# Shaping a minibinder against adenine phosphoribosyltransferase

An arginine on a helix of the target stands out in this site, among leucines, acidic side chains and an exposed strand edge. The target is adenine phosphoribosyltransferase, the purine salvage enzyme that makes AMP from adenine, and the binder is a 63-residue miniprotein. All structures here are modelled, so every effect on binding is a prediction rather than a measurement.

Target sequence: MTINFKDYIASVQDYPEPGIIFRDISPLMADGKAYAAATDEIAAYAQDKGVEMIVGPEARGFIVGCPVAYKLGIGFAPARKKGKLPRPTVKASYDLEYGEATLYLHKDAIKPGQRVLVCDDLLATGGTIAATIRLVEQLGGIVVGTAFLIELSDLHGRDKIKDYDMFTLMSYTGA

Starting binder: MVLLELWNERLARDIYAYLEREGYDFEFVQAEARGRAVYVFFVALSSDIPALIRFIFRAYQAQ

Predicted structure:
């Protein structure tokens, strides 16, 4: 059975006003069959890559990574903002338009040589996912793939992770 | 999550200020696409999206 995942994204051009693209991805998660199908596709990708552990940044990477980890019977580790993790961490920073952001991962989250999938719901400019990859690699993990529900291809996040394999369910271009 | 993509810098600045002032849970990125700046907001569903939409209507009319 083939699902057109874009049917589950509420997309409206020029809404609420001209020059704005509005998208709501919640219908995908609200439909159990569509959400399961999306999870199954990423899980199949992860299985093909021999993934042993999944890492995703807060909070939306959890929405993708946790169901996949459950499906595969493997673990998930969150990359989180400062002060959100209770045990010793490593960190990686990336630039924002209005400052700098830093993500943290528990030092014990990844074993050296472990095959890791890094995932998020959306790939935009790639800063967050690139920082997440650096966290995994600092711990000696091998990032064997990356996975997203949505790529905004005009933002060139793919270039930030060009050395890594990438799976995406959907791609959107700016109008 | 609700995603807003737009190319109008002044409107994007107004939206950013509104989201910060009203305490929305959001992320913001700016990038260049085809030689134009593009502004993308990621706004959590726990936020008052109808109020945000009403603000955008008002801010757009004020340009």
């Amino acid at each position: 059975m083939t699902i057109n995942f874009k049917d589950y994204i509420a997309s409206v051009q020029d809404y609420p006003e001209p020059g704005i693209i509005f998208r709501d991805i919640s219908p995908l998660m609200a439909d159990g069959k569509a959400y399961a199908a999306a999870t199954d596709e990423i899980a199949a990708y992860a299985q093909d890559k021999g993934v042993e552990m999944i890492v995703g940044p807060e909070a939306r990477g959890f929405i993708v990574g946790c169901p996949v980890a459950y499906k595969l019977g493997i673990g998930f580790a969150p990359a989180r903002k400062k002060g959100k993790l209770p045990r010793p961490t490593v960190k990686a920073s990336y630039d924002l338009e209005y400052g700098e952001a830093t993500l943290y991962l528990h030092k014990d989250a990844i074993k050296p040589g472990q095959r890791v999938l890094v995932c998020d719901d959306l790939l935009a400019t790639g800063g967050t996912i690139a920082a997440t990859i650096r966290l995994v690699e600092q711990l000696g993990g091998i990032v064997v793939g990356t996975a997203f529900l949505i790529e905004l291809s005009d933002l060139h996040g793919r270039d930030k992770i060009k050395d890594y394999d990438m799976f995406t369910l959907m791609s959107y271009t700016g109008a | 999550m609700v995603l807003l993509e737009l190319w109008n810098e002044r409107l994007a600045r107004d939206i950013y200020a509104y989201l910060e002032r009203e305490g929305y849970d959001f992320e913001f990125v700016q990038a260049e696409a085809r030689g134009r700046a593009v502004y993308v907001f990621f706004v959590a569903l726990s936020s008052d999206i109808p109020a945000l939409i009403r603000f955008i209507f008002r801010a757009y009319q004020a340009q």

Each round mutates the running best, which at first is the starting binder.

## Round 1

Problem: What does L3->Y + L4->R do in the binder's first strand?

Solution: Predicted affinity falls sharply, and the pair is dropped. Binder L3 forms a backbone hydrogen bond with target R23 and nestles against target L122 and L152, while binder L4 rests on target F22. The variant cannot be placed reliably. A bulkier ring and a new charge may suit these nonpolar surfaces poorly, but neither mutation is isolated.

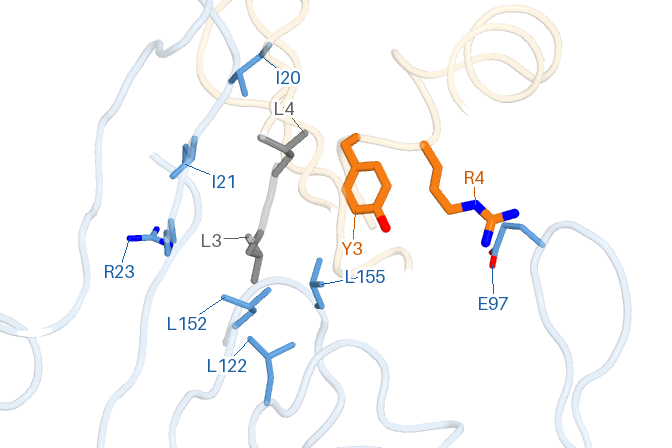
L3->Y + L4->R overlaid on the earlier pose, with old side chains gray, new ones orange and target residues, including R23, L122 and L152, blue. Only one of the repeated predictions is pictured each time, with dashes for its possible hydrogen bonds; the description keeps to bonds found in a majority of the models.

## Round 2

Problem: How does W7->I + V38->M, in a loop and the third strand, compare?

Solution: The modelled interaction is about as strong as before, so the running best stays. Binder W7 touches target I21 and G174, whereas isoleucine only grazes target G19. Methionine keeps the valine's contact with target L155 and also reaches G174. A loss and a gain may cancel, or both may be unimportant.

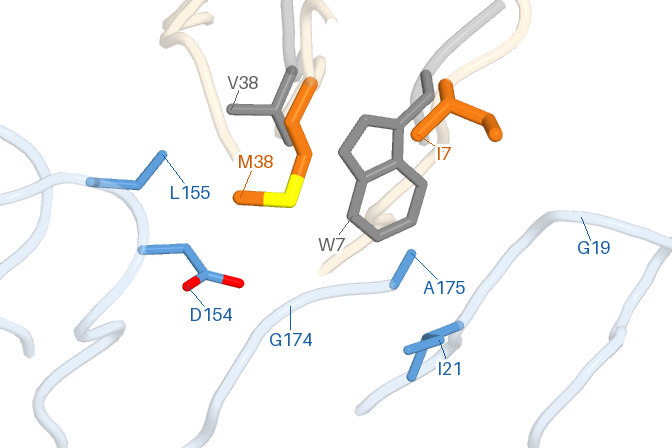
W7->I + V38->M with target G19, I21, L155 and G174.

## Round 3

Problem: A31->F + Y60->W enlarges side chains in the second strand and second helix. What follows?

Solution: The pair is computed to be unfavorable and is set aside. Binder A31 lies against target L155, and binder Y60 against target E17 and P18. The variant has no dependable pose. Crowding is a plausible cause, though it could come from either larger side chain.

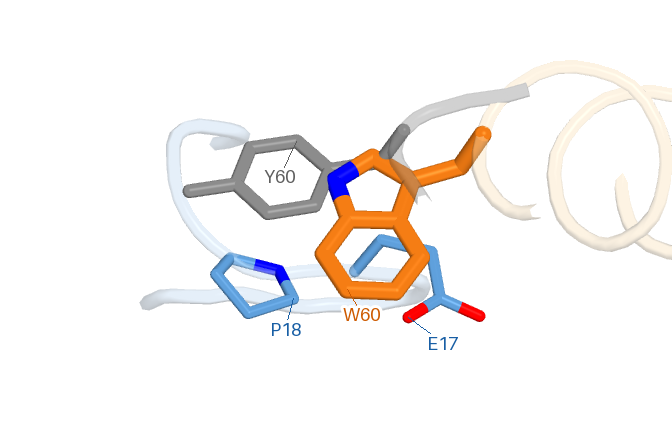
Y60->W with target E17 and P18.

## Round 4

Problem: What is the effect of L6->R + F28->L in the first and second strands?

Solution: The calculation strongly disfavors the pair, leaving the running best unchanged. Binder L6 meets target I20, and the ring of binder F28 leans on target E97 and Y98. The new contacts are uncertain because the variant finds no clear placement. Putting a charge beside isoleucine, removing the ring, or both could be responsible.

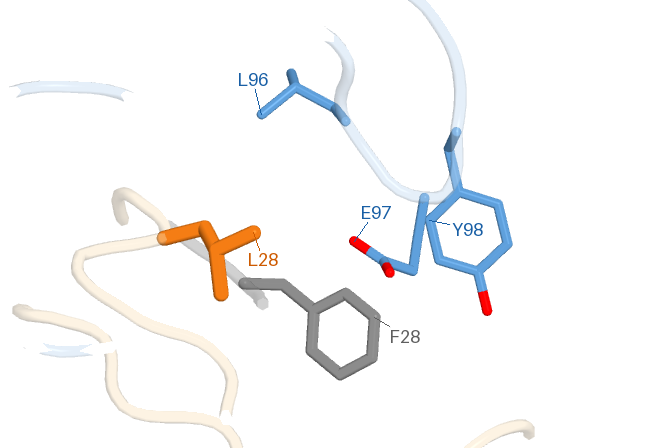
F28->L overlaid on the earlier pose, with target L96, E97 and Y98.

## Round 5

Problem: How does V29->M alone fare in the second strand?

Solution: It is far inferior by the score, and valine stays. Binder V29 sits against target T125, and with methionine the complex can no longer be modelled with confidence. Valine is short, branched and well suited to strands, so a longer chain may fit the space badly or support the strand less well.

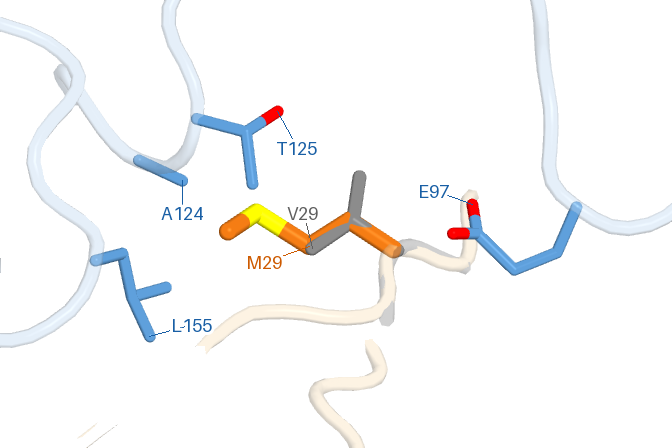
V29->M overlaid on the earlier pose, with target E97, A124, T125 and L155.

## Round 6

Problem: What happens with F42->S in the third strand?

Solution: The modelled interaction gets much stronger, and this variant becomes the running best. Binder F42 presses against target R60 and L122, while serine instead hydrogen bonds to R60. Elsewhere, binder M1 gains contact with target D121, and binder L4 with target I20. A small hydroxyl group probably suits the charged arginine better than a bulky ring, and the freed space may let the binder settle.

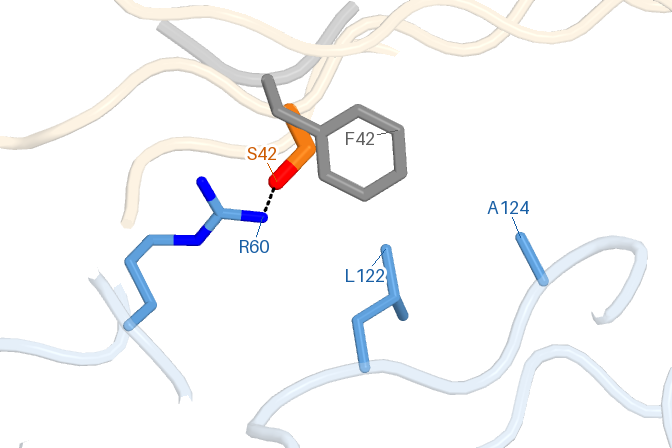
F42->S with target R60, L122 and A124.

## Round 7

Problem: With S42 in the binder, what does I53->Y + F57->R do in the second helix?

Solution: Predicted affinity hardly moves, and the pair is not kept. Tyrosine retains the isoleucine's contacts with target Y15 and P16 and adds F22. Arginine touches target E17, as phenylalanine does, and adds P16. Touching more of the target does not by itself improve the prediction.

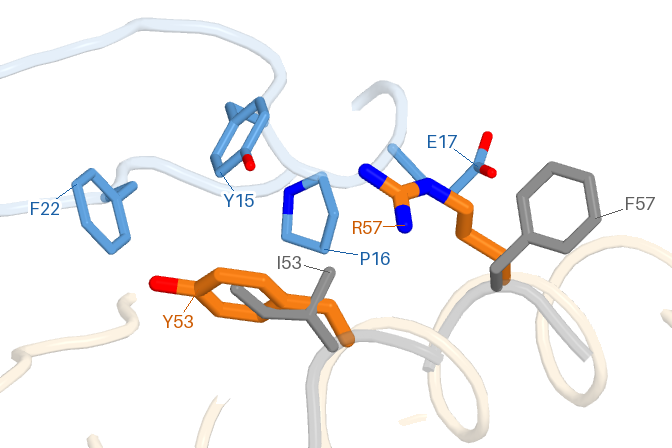
I53->Y + F57->R with target Y15, P16, E17 and F22.

## Round 8

Problem: E32->R reverses a charge in the second strand. What is the result?

Solution: The mutation is computed to be roughly neutral and is left out. Either side chain only skims target D154, which may be why its charge matters so little. Contacts gained between binder V2 and target D24, and between binder L11 and target I20, bring no evident benefit.

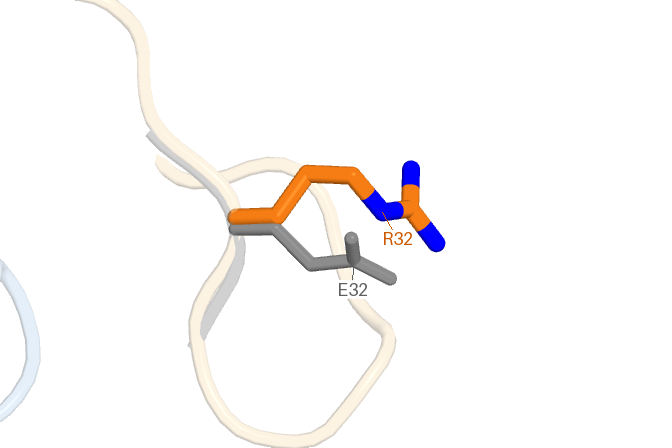
E32->R, with no target residue near enough to be drawn.

## Round 9

Problem: How does Q30->K + A33->R, also in the second strand, compare?

Solution: Predicted affinity rises, and both mutations join the running best. Lysine keeps the glutamine's contact with target E97 and adds a salt bridge to it. Where alanine simply touches target D154, arginine forms a salt bridge and extends to target L155 and G174. Binder R34 gives up its own bridge to D154, and binder V40 loses target L152. Matching these acidic residues with positive charges probably helps, although the credit cannot be divided.

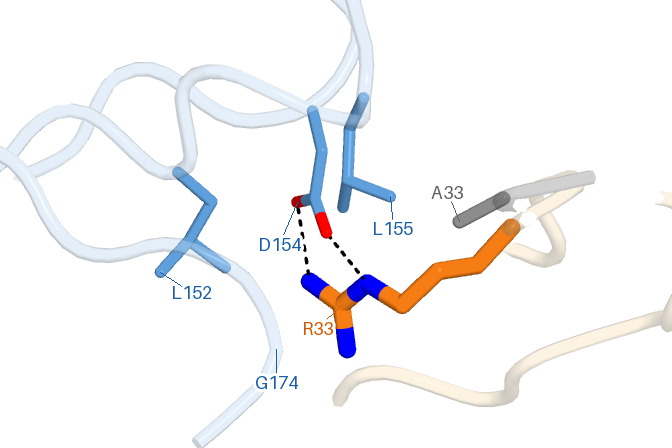
A33->R with target L152, D154, L155 and G174.

## Round 10

Problem: What does M1->E do at the binder's N-terminus?

Solution: The modelled interaction gets much weaker, so methionine stays. It lies among target I25, R60, D121, L122 and I150. Glutamate preserves the backbone hydrogen bond to I25 and forms a salt bridge with R60, but loses L122 and I150 and brings its negative charge near D121. Repulsion and lost nonpolar contact seem to outweigh the bridge.

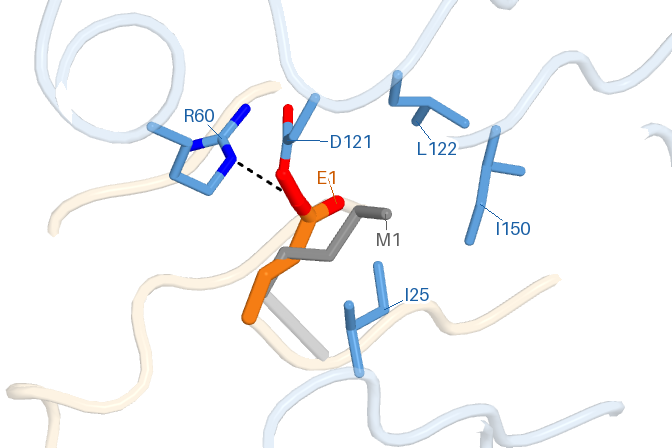
M1->E with target I25, R60, D121, L122 and I150.

## Round 11

Problem: W7->Y exchanges aromatic rings in the loop after the first strand. What follows?

Solution: The designs are about level by the score, and tryptophan remains. It touches target I21, while tyrosine merely brushes target G19. Together with the isoleucine variant in round 2, this suggests that the tryptophan's contact contributes little.

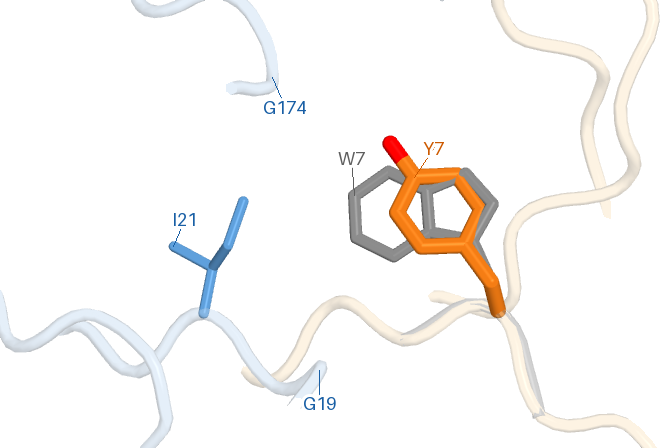
W7->Y with target G19, I21 and G174.

## Round 12

Problem: What is the effect of F57->R alone in the second helix?

Solution: It is favored by the calculation and enters the running best. Arginine keeps the phenylalanine's contact with target E17 and adds P16, while binder L4 loses target I20. A positive side chain may suit this acidic spot, although no salt bridge appears. Round 7 has the same arginine contacts without a gain. The accompanying I53->Y or the different background could explain that, but the contacts do not settle it.

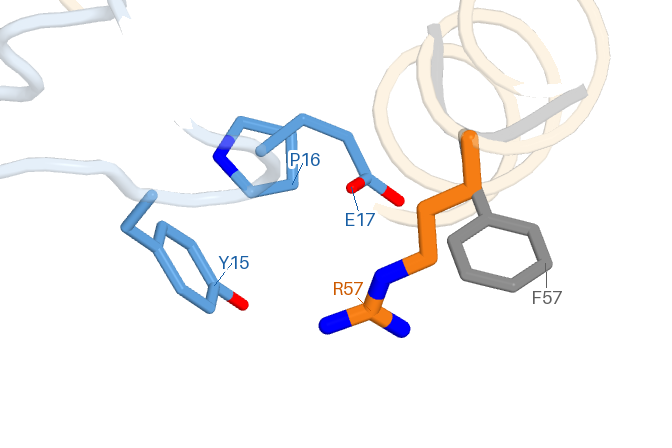
F57->R with target Y15, P16 and E17.

## Round 13

Problem: How does R33->K, which keeps the charge, fare in the second strand?

Solution: Predicted affinity falls, and arginine is retained. Both side chains touch target D154, L155 and G174 and form a salt bridge with D154, so the local contacts do not explain the drop. Binder E5, however, loses its bridge to target R23 and its contact with target L152. Arginine's broader charged group may help organize this neighborhood.

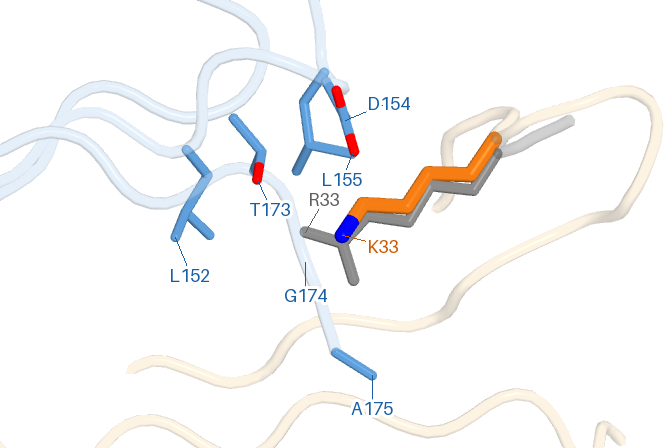
R33->K with target L152, D154, L155 and G174.

## Round 14

Problem: What happens with Y16->W in the first helix?

Solution: The calculation shows no real preference, so tyrosine stays. Either ring rests against target Y98. Tryptophan finds no additional partner, which suggests that its extra surface goes unused.

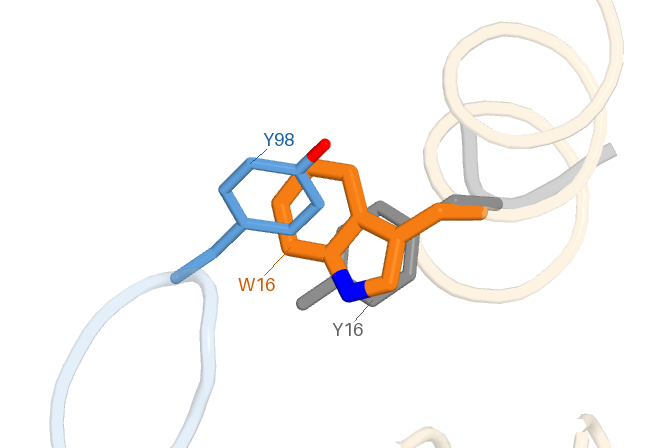
Y16->W with target Y98.

## Round 15

Problem: What does E5->K + A31->M do in the first and second strands?

Solution: The pair is inferior by the score and is discarded. Lysine keeps the backbone hydrogen bond to target I21, but trades the glutamate's bridge to target R23 and contact with L152 for a bridge to target D154 and a hydrogen bond to the G174 backbone. Methionine keeps the alanine's contact with target L155 and adds H156. Meanwhile, binder K30 loses its bridge to target E97, and binder R33 loses target L155. The new contacts may come at the expense of better ones, though neither mutation can be blamed alone.

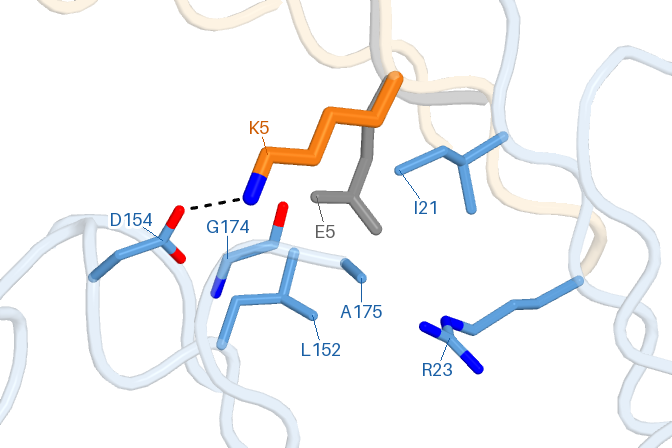
E5->K with target I21, R23, D154 and G174.

## Round 16

Problem: How does M1->N, an uncharged polar replacement at the N-terminus, compare?

Solution: The modelled interaction gets weaker, and methionine is kept. Asparagine holds the backbone bond to target I25 and hydrogen bonds to target R60 and D121, but gives up L122 and I150. Binder V2, L3 and I53 also lose target D24, L152 and Y15, respectively. As with glutamate, new polar bonds apparently fail to replace methionine's nonpolar reach.

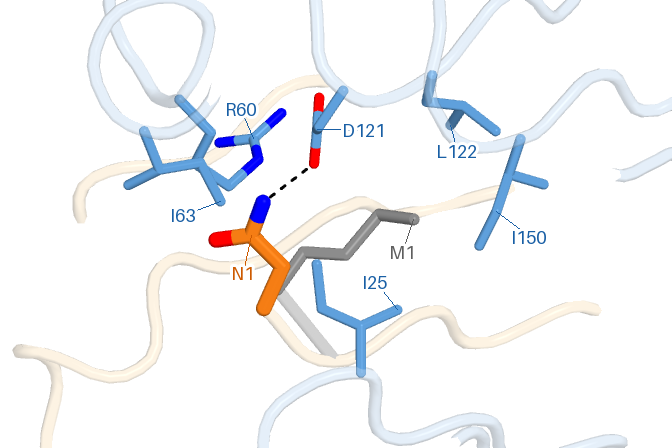
M1->N with target I25, R60, D121, L122 and I150.

## What this target wants

The best design overall carries Q30->K + A33->R + F42->S + F57->R, and its predicted affinity is far above that of the start.

Final binder: MVLLELWNERLARDIYAYLEREGYDFEFVKAERRGRAVYVFSVALSSDIPALIRFIRRAYQAQ

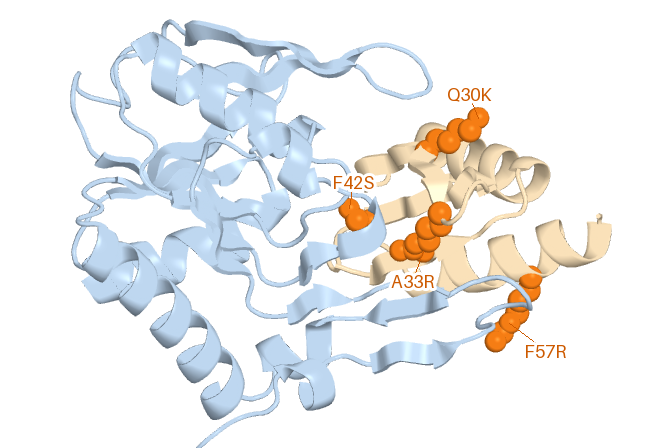
The whole final complex, with the target pale blue, the binder pale orange and the side chains that differ from the start as orange spheres.

The predictions favor a binder whose M1, L3 and E5 pair through their backbones with target I25, R23 and I21. At binder position 1 they prefer a long nonpolar side chain that reaches target L122 and I150. They also support keeping a compact valine at position 29. The case for binder L3, L4, L6, F28, A31 and Y60 is less direct, since each is changed only as part of a pair.

Around these nonpolar contacts, the calculation favors polar partners for the target's charges. The clearest is a small hydrogen-bonding serine at binder position 42, beside target R60. The favored arrangement also sets binder K30 against target E97, binder R33 against target D154, binder E5 against target R23, and binder R57 near target P16 and E17. Binder positions 7, 16, 32 and 38 appear tolerant of the replacements tried.

The predictions argue against glutamate or asparagine at binder position 1, methionine at 29, lysine in place of arginine at 33, and a bulky phenylalanine at 42. They also caution against gaining a salt bridge or hydrogen bond at the cost of a well-seated nonpolar side chain.